Substitutions in a minibinder against a Roseomonas phosphatase domain protein

The target is a tyrosine specific protein phosphatases domain-containing protein from Roseomonas.

Target sequence: METGPLSAHPPPPELTPLPWPPPGALAAMQCPGRHGDLTADVAALRRWGANWLLSLCEPREFPDAAALEARLARARIGWVRFPIPDYGIPAPGPAWRVLAGQTLERLDAGERVAIHCWGGRGRSGTLAAALLLARGLSAPEAIAQVRRARPGAIETPEQEAWVLAQEGWRRPGSGRDG

Starting minibinder sequence: MRRTRAERIRQLRRFARFGFGDPDAAADAGDPATAAERRRRYSIDLGEFTDEDLQIAYRILEQTERFRRRR

A model of the two together, with the target as the first chain:
Amino acid sequence: METGPLSAHPPPPELTPLPWPPPGALAAMQCPGRHGDLTADVAALRRWGANWLLSLCEPREFPDAAALEARLARARIGWVRFPIPDYGIPAPGPAWRVLAGQTLERLDAGERVAIHCWGGRGRSGTLAAALLLARGLSAPEAIAQVRRARPGAIETPEQEAWVLAQEGWRRPGSGRDG
Amino acid sequence: MRRTRAERIRQLRRFARFGFGDPDAAADAGDPATAAERRRRYSIDLGEFTDEDLQIAYRILEQTERFRRRR
Repeated sequence: METGPLSAHPPPPELTPLPWPPPGALAAMQCPGRHGDLTADVAALRRWGANWLLSLCEPREFPDAAALEARLARARIGWVRFPIPDYGIPAPGPAWRVLAGQTLERLDAGERVAIHCWGGRGRSGTLAAALLLARGLSAPEAIAQVRRARPGAIETPEQEAWVLAQEGWRRPGSGRDG
Repeated sequence: MRRTRAERIRQLRRFARFGFGDPDAAADAGDPATAAERRRRYSIDLGEFTDEDLQIAYRILEQTERFRRRR
């Protein structure tokens, strides 16, 4: 069914693949269990072949974090948590780069990473765009690609400004001037 | 518990698989040339981390290392 701007029924909360240059694959999704079916959400991760789930919501946002942890362990999906306030950006300072660098290492190894927050758009799109910067996109290009793949991604001016401020956070050798 | 900044940095290096902007980290990886290139590519300068930043980084790396041990 084709959904337009006036649709009364939003699409199901499944994984949305994000544009990601090979190797590896990146996707965004809503918080597992948000719509009351944690089993289906973890099954969607498995069908996509997820190796890792990155959770950007705060602990209180999970419908059932203990059940999610148990199901991810049974599915052999790694779980990494990096809480960001709803409608916010990563805490000031460099700690988000540890998460991002580890994620890039996994993607470079051919692994498949899903990112979620509550809706899978604001915080998740913000981090996804920052990862794309490390693949050589400018910040405007990264933002545009994430928004095209997942409409409404990067929900606030503060999130957009944060992505713009992160341009160049990961430096490949002297490729720009070399 | 109270740990010095240097102790926290050493703890992170023992759990990390990617460089943290420390020249000695390359010597601890397998092939030195490959390790140096990967460290430069993903390196992070721990000198700019506050103690709270270091605890966040440790938690991220610990979660990753537990998964990798399970196979």

Every structure and binding change described here is computed by a prediction model, not measured.

The first variant changes binder arginine 38 to tyrosine and aspartate 53 to methionine, and it comes out behind the starting baseline in the prediction. Arg38, in helix 2, has no steady target contact, whereas Asp53, in helix 3, rests against target Pro94 and Ala95. The variant cannot be placed reliably on the target. Position 53 is the likelier cause because it lies in the interface, but neither substitution is tested alone.

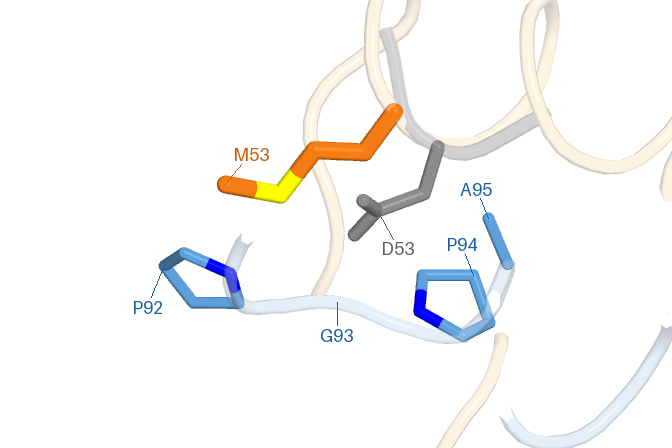
Binder aspartate 53 to methionine beside target Pro94 and Ala95, with the old side chain in gray, the new one in orange and target residues in blue. In every panel, a dashed line is a polar contact in that particular model; the text follows the consensus of the predictions, so the two can differ.

Changing binder isoleucine 44 to glutamate and phenylalanine 67 to methionine is predicted to destabilize the complex. Ile44, in the loop between helices 2 and 3, lies against target Arg97 and Val98, while Phe67, in helix 3, covers target Trp52, Arg76, Ile77 and Gly78. No dependable binding mode emerges. A charge beside a valine and the loss of a broad aromatic face are both plausible costs.

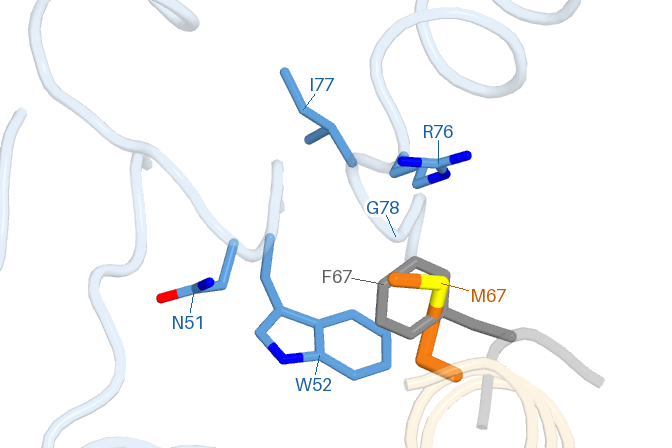
Binder phenylalanine 67 to methionine near target Trp52, Arg76, Ile77 and Gly78.

With tyrosine 42 changed to glutamine and phenylalanine 67 to leucine, the binder falls far behind in the prediction. Tyr42, in helix 2, contacts target Leu104 and hydrogen bonds to target Asp108. The variant's placement is uncertain, but removing rings from two separate patches probably gives up much buried surface.

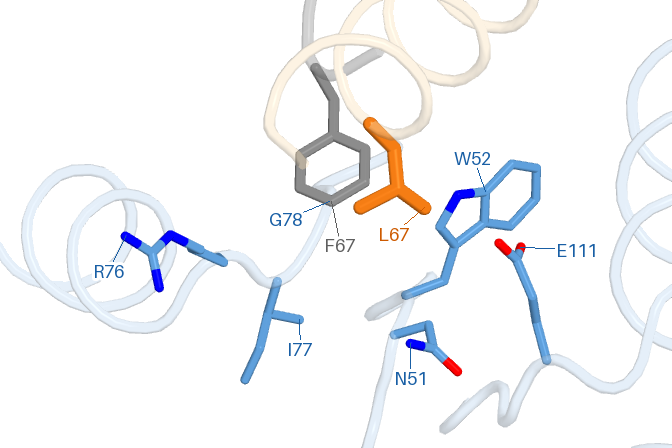
Binder phenylalanine 67 to leucine near target Trp52, Arg76, Ile77 and Gly78.

Binder phenylalanine 18 to threonine, paired with isoleucine 60 to leucine, leaves the prediction about level and is not kept. In helix 1, Phe18 leans on target Gln102, while Thr18 only grazes target Glu105. In helix 3, Leu60 meets the same target residues as Ile60: Phe82, Val98 and Leu99. This hydrophobic patch appears to accept either isomer, and the ring at binder position 18 seems dispensable.

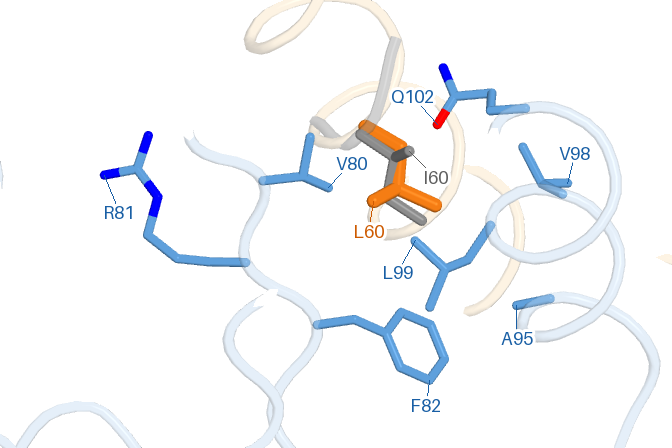
Binder isoleucine 60 to leucine among target Phe82, Val98 and Leu99.

The next variant changes binder alanine 57 to methionine and phenylalanine 67 to tryptophan, and it comes out behind in the prediction. Ala57, in helix 3, sits against target Val98, and Phe67 occupies the patch around target Trp52. Both replacements are larger, so crowding is a reasonable guess, though there is no trustworthy structure to confirm it.

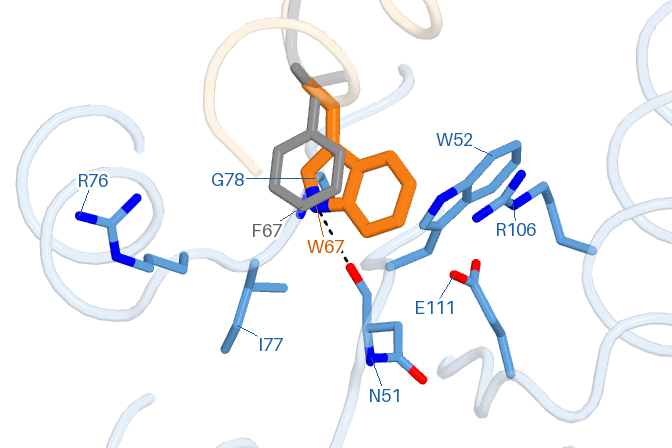
Binder phenylalanine 67 to tryptophan near target Trp52, Arg76, Ile77 and Gly78.

Together, binder serine 43 to glycine and threonine 64 to valine are predicted to stabilize the complex. Ser43, in the loop, has no steady partner, but the backbone of Gly43 hydrogen bonds to target Arg97, perhaps because glycine can adopt conformations that serine disfavors. In helix 3, Val64 keeps threonine's packing against target Trp52 and Gln102 while giving up its hydrogen bond to Gln102. A nonpolar side chain of the same shape may suit the tryptophan ring better. Nearby, binder Gln63 gains contact with target Val80 and a further hydrogen bond to target Arg81, although binder Ile44 loses touch with target Arg97. The credit cannot be divided, and both substitutions enter the baseline.

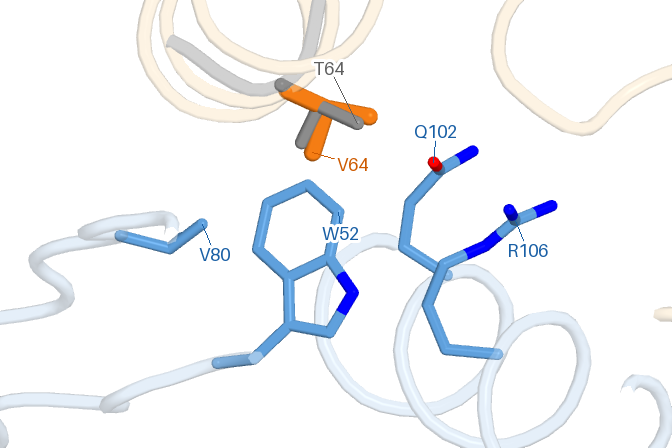
Binder threonine 64 to valine with target Trp52, Val80, Gln102 and Arg106.

Changing binder isoleucine 56 to valine and leucine 61 to isoleucine makes little predicted difference, so the baseline stays. Both lie in helix 3. Val56 preserves the contacts with target Phe82 and Ala95. Leu61 reaches target Val98 and Gln102, whereas Ile61 merely brushes Gln102. Binder Phe18 now meets Val98, which may offset the looser fit.

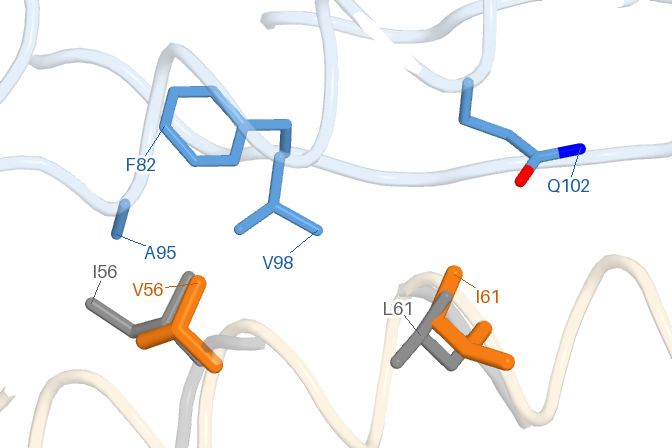
Binder isoleucine 56 to valine and leucine 61 to isoleucine with target Phe82, Ala95, Val98 and Gln102.

A variant carrying binder glycine 19 to phenylalanine and arginine 39 to tyrosine roughly ties with the baseline in the prediction and is not retained. Gly19, in helix 1, scarcely reaches target Gln102. Phe19 lies against target Gly101 and Gln102 and forms a backbone hydrogen bond to the latter. Binder position 39, in helix 2, has no steady target contact either way. The added contacts bring no net gain, possibly because binder Asp53 loses its contact with target Ala95.

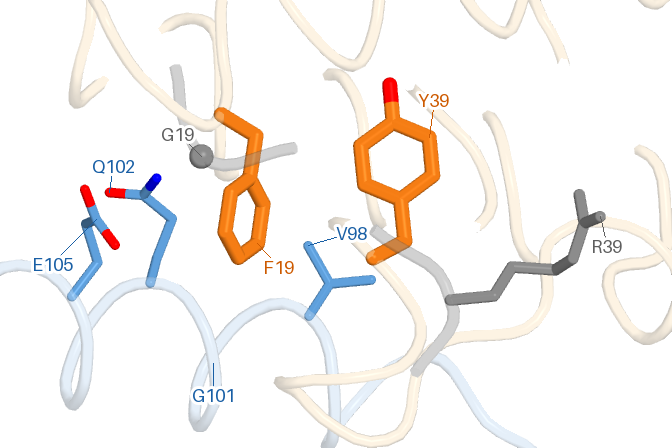
Binder glycine 19 to phenylalanine and arginine 39 to tyrosine, shown with target Gly101, Gln102 and Glu105.

Binder aspartate 53 to tyrosine with valine 64 to leucine is predicted to destabilize the complex severely. In the baseline, Asp53 adjoins target Pro94 and Ala95, and Val64 adjoins target Trp52 and Gln102. The variant finds no convincing placement, suggesting that at least one of these sites has little room for a larger side chain.

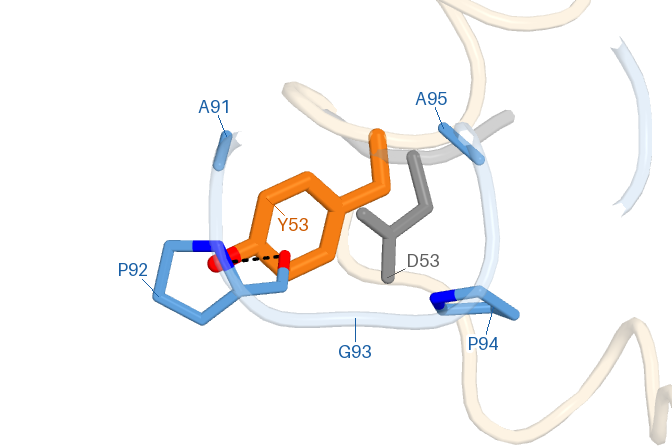
Binder aspartate 53 to tyrosine beside target Pro92, Gly93, Pro94 and Ala95.

Changing phenylalanine 20 to methionine and alanine 57 to arginine puts the binder far behind in the prediction. Both original residues face target Val98, although Phe20, in helix 1, touches it only lightly. The new arrangement is unresolved. A long, charged arginine seems poorly suited to a hydrophobic spot filled by a methyl group, but the lost ring may also matter.

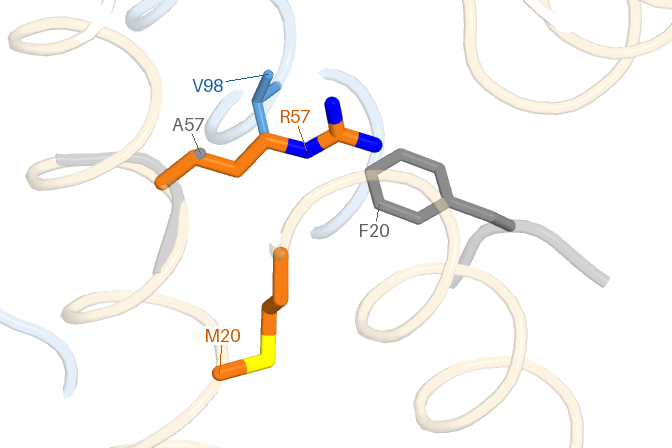
Binder alanine 57 to arginine and phenylalanine 20 to methionine around target Val98.

Changing glycine 19 to alanine and arginine 39 to phenylalanine puts the binder far ahead in the prediction. Where glycine only skims target Gln102, Ala19 packs against it and makes a backbone hydrogen bond to target Arg106. Alanine also favors a helix more than glycine does, which may steady helix 1. Elsewhere, binder Tyr42, Ile44 and Arg68 gain packing against target Glu105, Arg97 and Trp52, respectively, while binder Leu61 loses target Gln102. Phe39, like the arginine before it, has no steady target contact, so the contacts do not explain any part it plays. Both substitutions join the baseline.

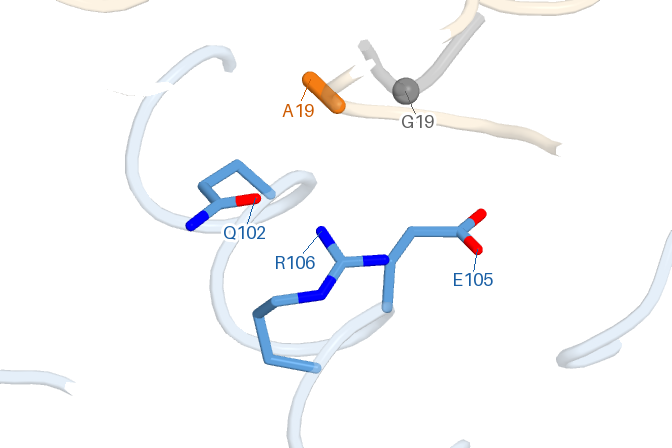
Binder glycine 19 to alanine beside target Gln102, Glu105 and Arg106.

Binder alanine 19 to glutamate, combined with isoleucine 44 to valine, is predicted to destabilize the complex greatly. Glu19 still contacts target Gln102 and trades the backbone hydrogen bond to target Arg106 for a salt bridge. Val44 retains target Arg97 and Val98. However, binder Phe20 loses the packing it has in this baseline against target Gly101 and Gln102, and binder Asp53 loses target Ala95. The salt bridge apparently fails to make up for the packing lost.

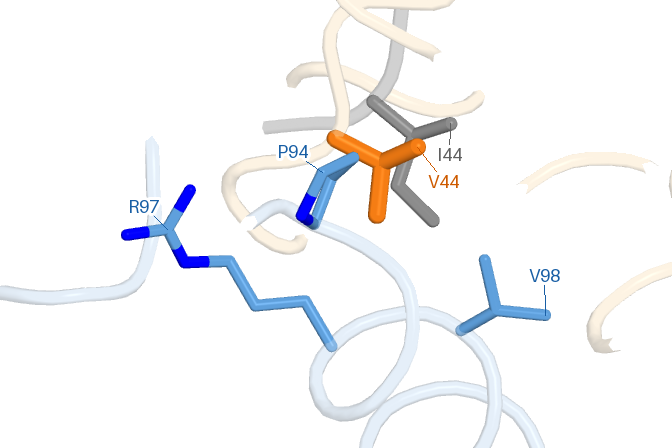
Binder isoleucine 44 to valine near target Pro94, Arg97 and Val98.

The variant with binder isoleucine 60 changed to glutamine and valine 64 to tyrosine comes out far behind in the prediction. Glutamine brings a polar amide to the position facing target Phe82, Val98 and Leu99, and tyrosine adds bulk where valine fits against target Trp52 and Gln102. Either could unseat helix 3, but the modelled placement is too uncertain to say which.

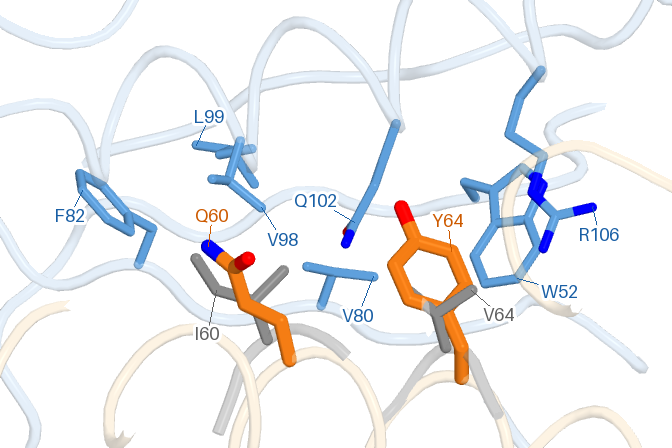
Binder isoleucine 60 to glutamine and valine 64 to tyrosine with target Trp52, Phe82, Val98, Leu99 and Gln102.

When binder phenylalanine 18 changes to leucine and isoleucine 44 to threonine, the predicted complex is strongly destabilized. The binder shifts on the target. Phe18 only grazes target Arg106, whereas Leu18 settles against target Val98, Gly101, Gln102 and Glu105. Meanwhile, the smaller, more polar Thr44 lets go of target Arg97 and Val98, binder Ala19 loses its hydrogen bond, and binder Phe20 loses Gly101 and Gln102. Leucine seems to gain its contacts at its neighbors' expense.

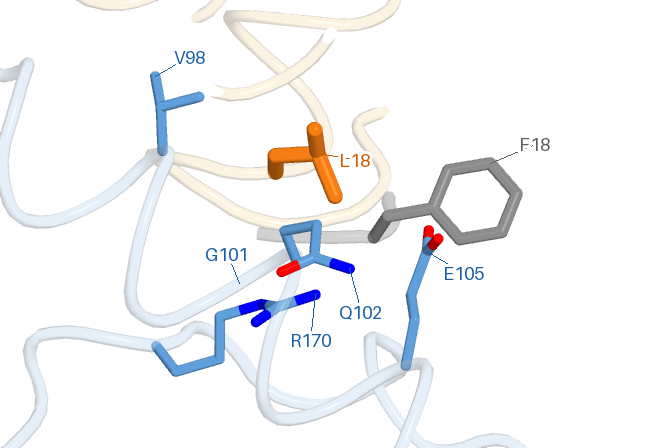
Binder phenylalanine 18 to leucine near target Val98, Gly101, Gln102 and Glu105, with the old binder laid onto the new pose.

Binder isoleucine 44 to methionine with arginine 68 to histidine leaves predicted stability essentially unchanged, and neither is adopted. Met44 keeps target Arg97 and Val98, as a long nonpolar side chain might be expected to. In helix 3, His68 has only slight contact with target Trp52, where Arg68 packs, but it removes a positive charge near target Arg106. That relief may balance the loss of binder Ala19's hydrogen bond and of binder Phe49's contacts with target Ala95 and Val98.

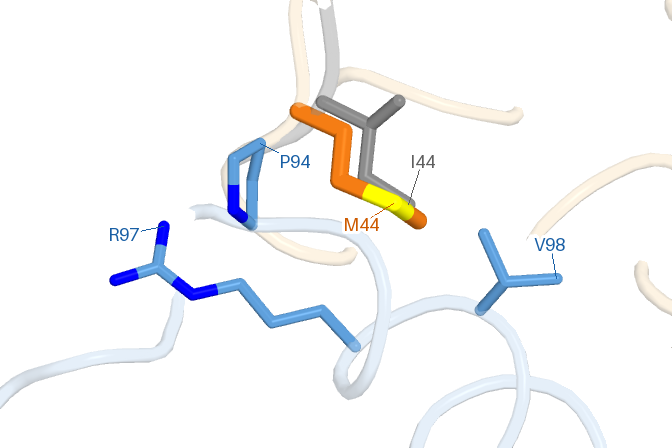
Binder isoleucine 44 to methionine near target Pro94, Arg97 and Val98.

Changing binder arginine 38 to asparagine and phenylalanine 49 to tyrosine leaves the variant far behind in the prediction. Arg38 has no steady target partner, while Phe49, in the loop, nestles against target Pro94, Ala95 and Val98. No reliable complex is obtained. Burying a hydroxyl on that nonpolar surface could be costly, although both variants that replace Arg38 fall behind, so an indirect role for it remains possible.

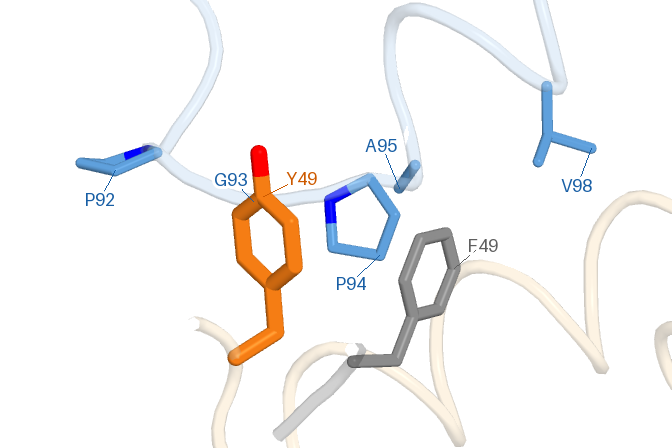
Binder phenylalanine 49 to tyrosine beside target Pro94, Ala95 and Val98.

The best design overall carries glycine 19 to alanine, arginine 39 to phenylalanine, serine 43 to glycine and threonine 64 to valine. It comes out far ahead of the starting binder in the prediction, with a confidently modelled interface.

Final sequence: MRRTRAERIRQLRRFARFAFGDPDAAADAGDPATAAERFRRYGIDLGEFTDEDLQIAYRILEQVERFRRRR

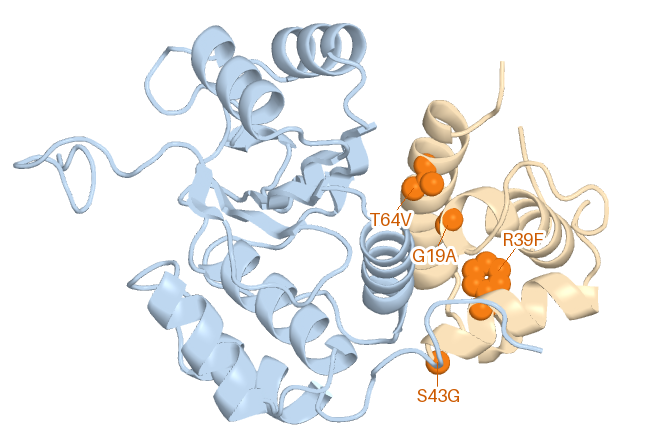
The whole final complex, with the target in pale blue, the binder in pale orange and the side chains that differ from the start as orange spheres.

The predictions favor a binder that surrounds target Val98 and the neighboring Phe82, Ala95 and Leu99 with nonpolar side chains. On the binder, that means isoleucine or methionine at 44, phenylalanine at 49, alanine at 57, and branched aliphatic residues at 56, 60 and 61. Around target Trp52, they favor a compact binder Val64 and the ring of Phe67, with Gln63 hydrogen bonding to target Arg81. Binder Phe20 and Tyr42 cover the target helix around Gly101 and Glu105, while the small binder residues Ala19 and Gly43 offer backbone hydrogen bonds to target Arg106 and Arg97, respectively.

The predictions disfavor variants with added bulk at binder positions 53, 57 or 64, added polarity at 44, 49 or 60, glutamate at 19, or replacements for Phe20, Tyr42 or Phe67. Because every variant pairs two substitutions, these preferences are inferences. Overall, the predictions favor modest substitutions at the interface that preserve the surrounding packing over new contacts that displace it.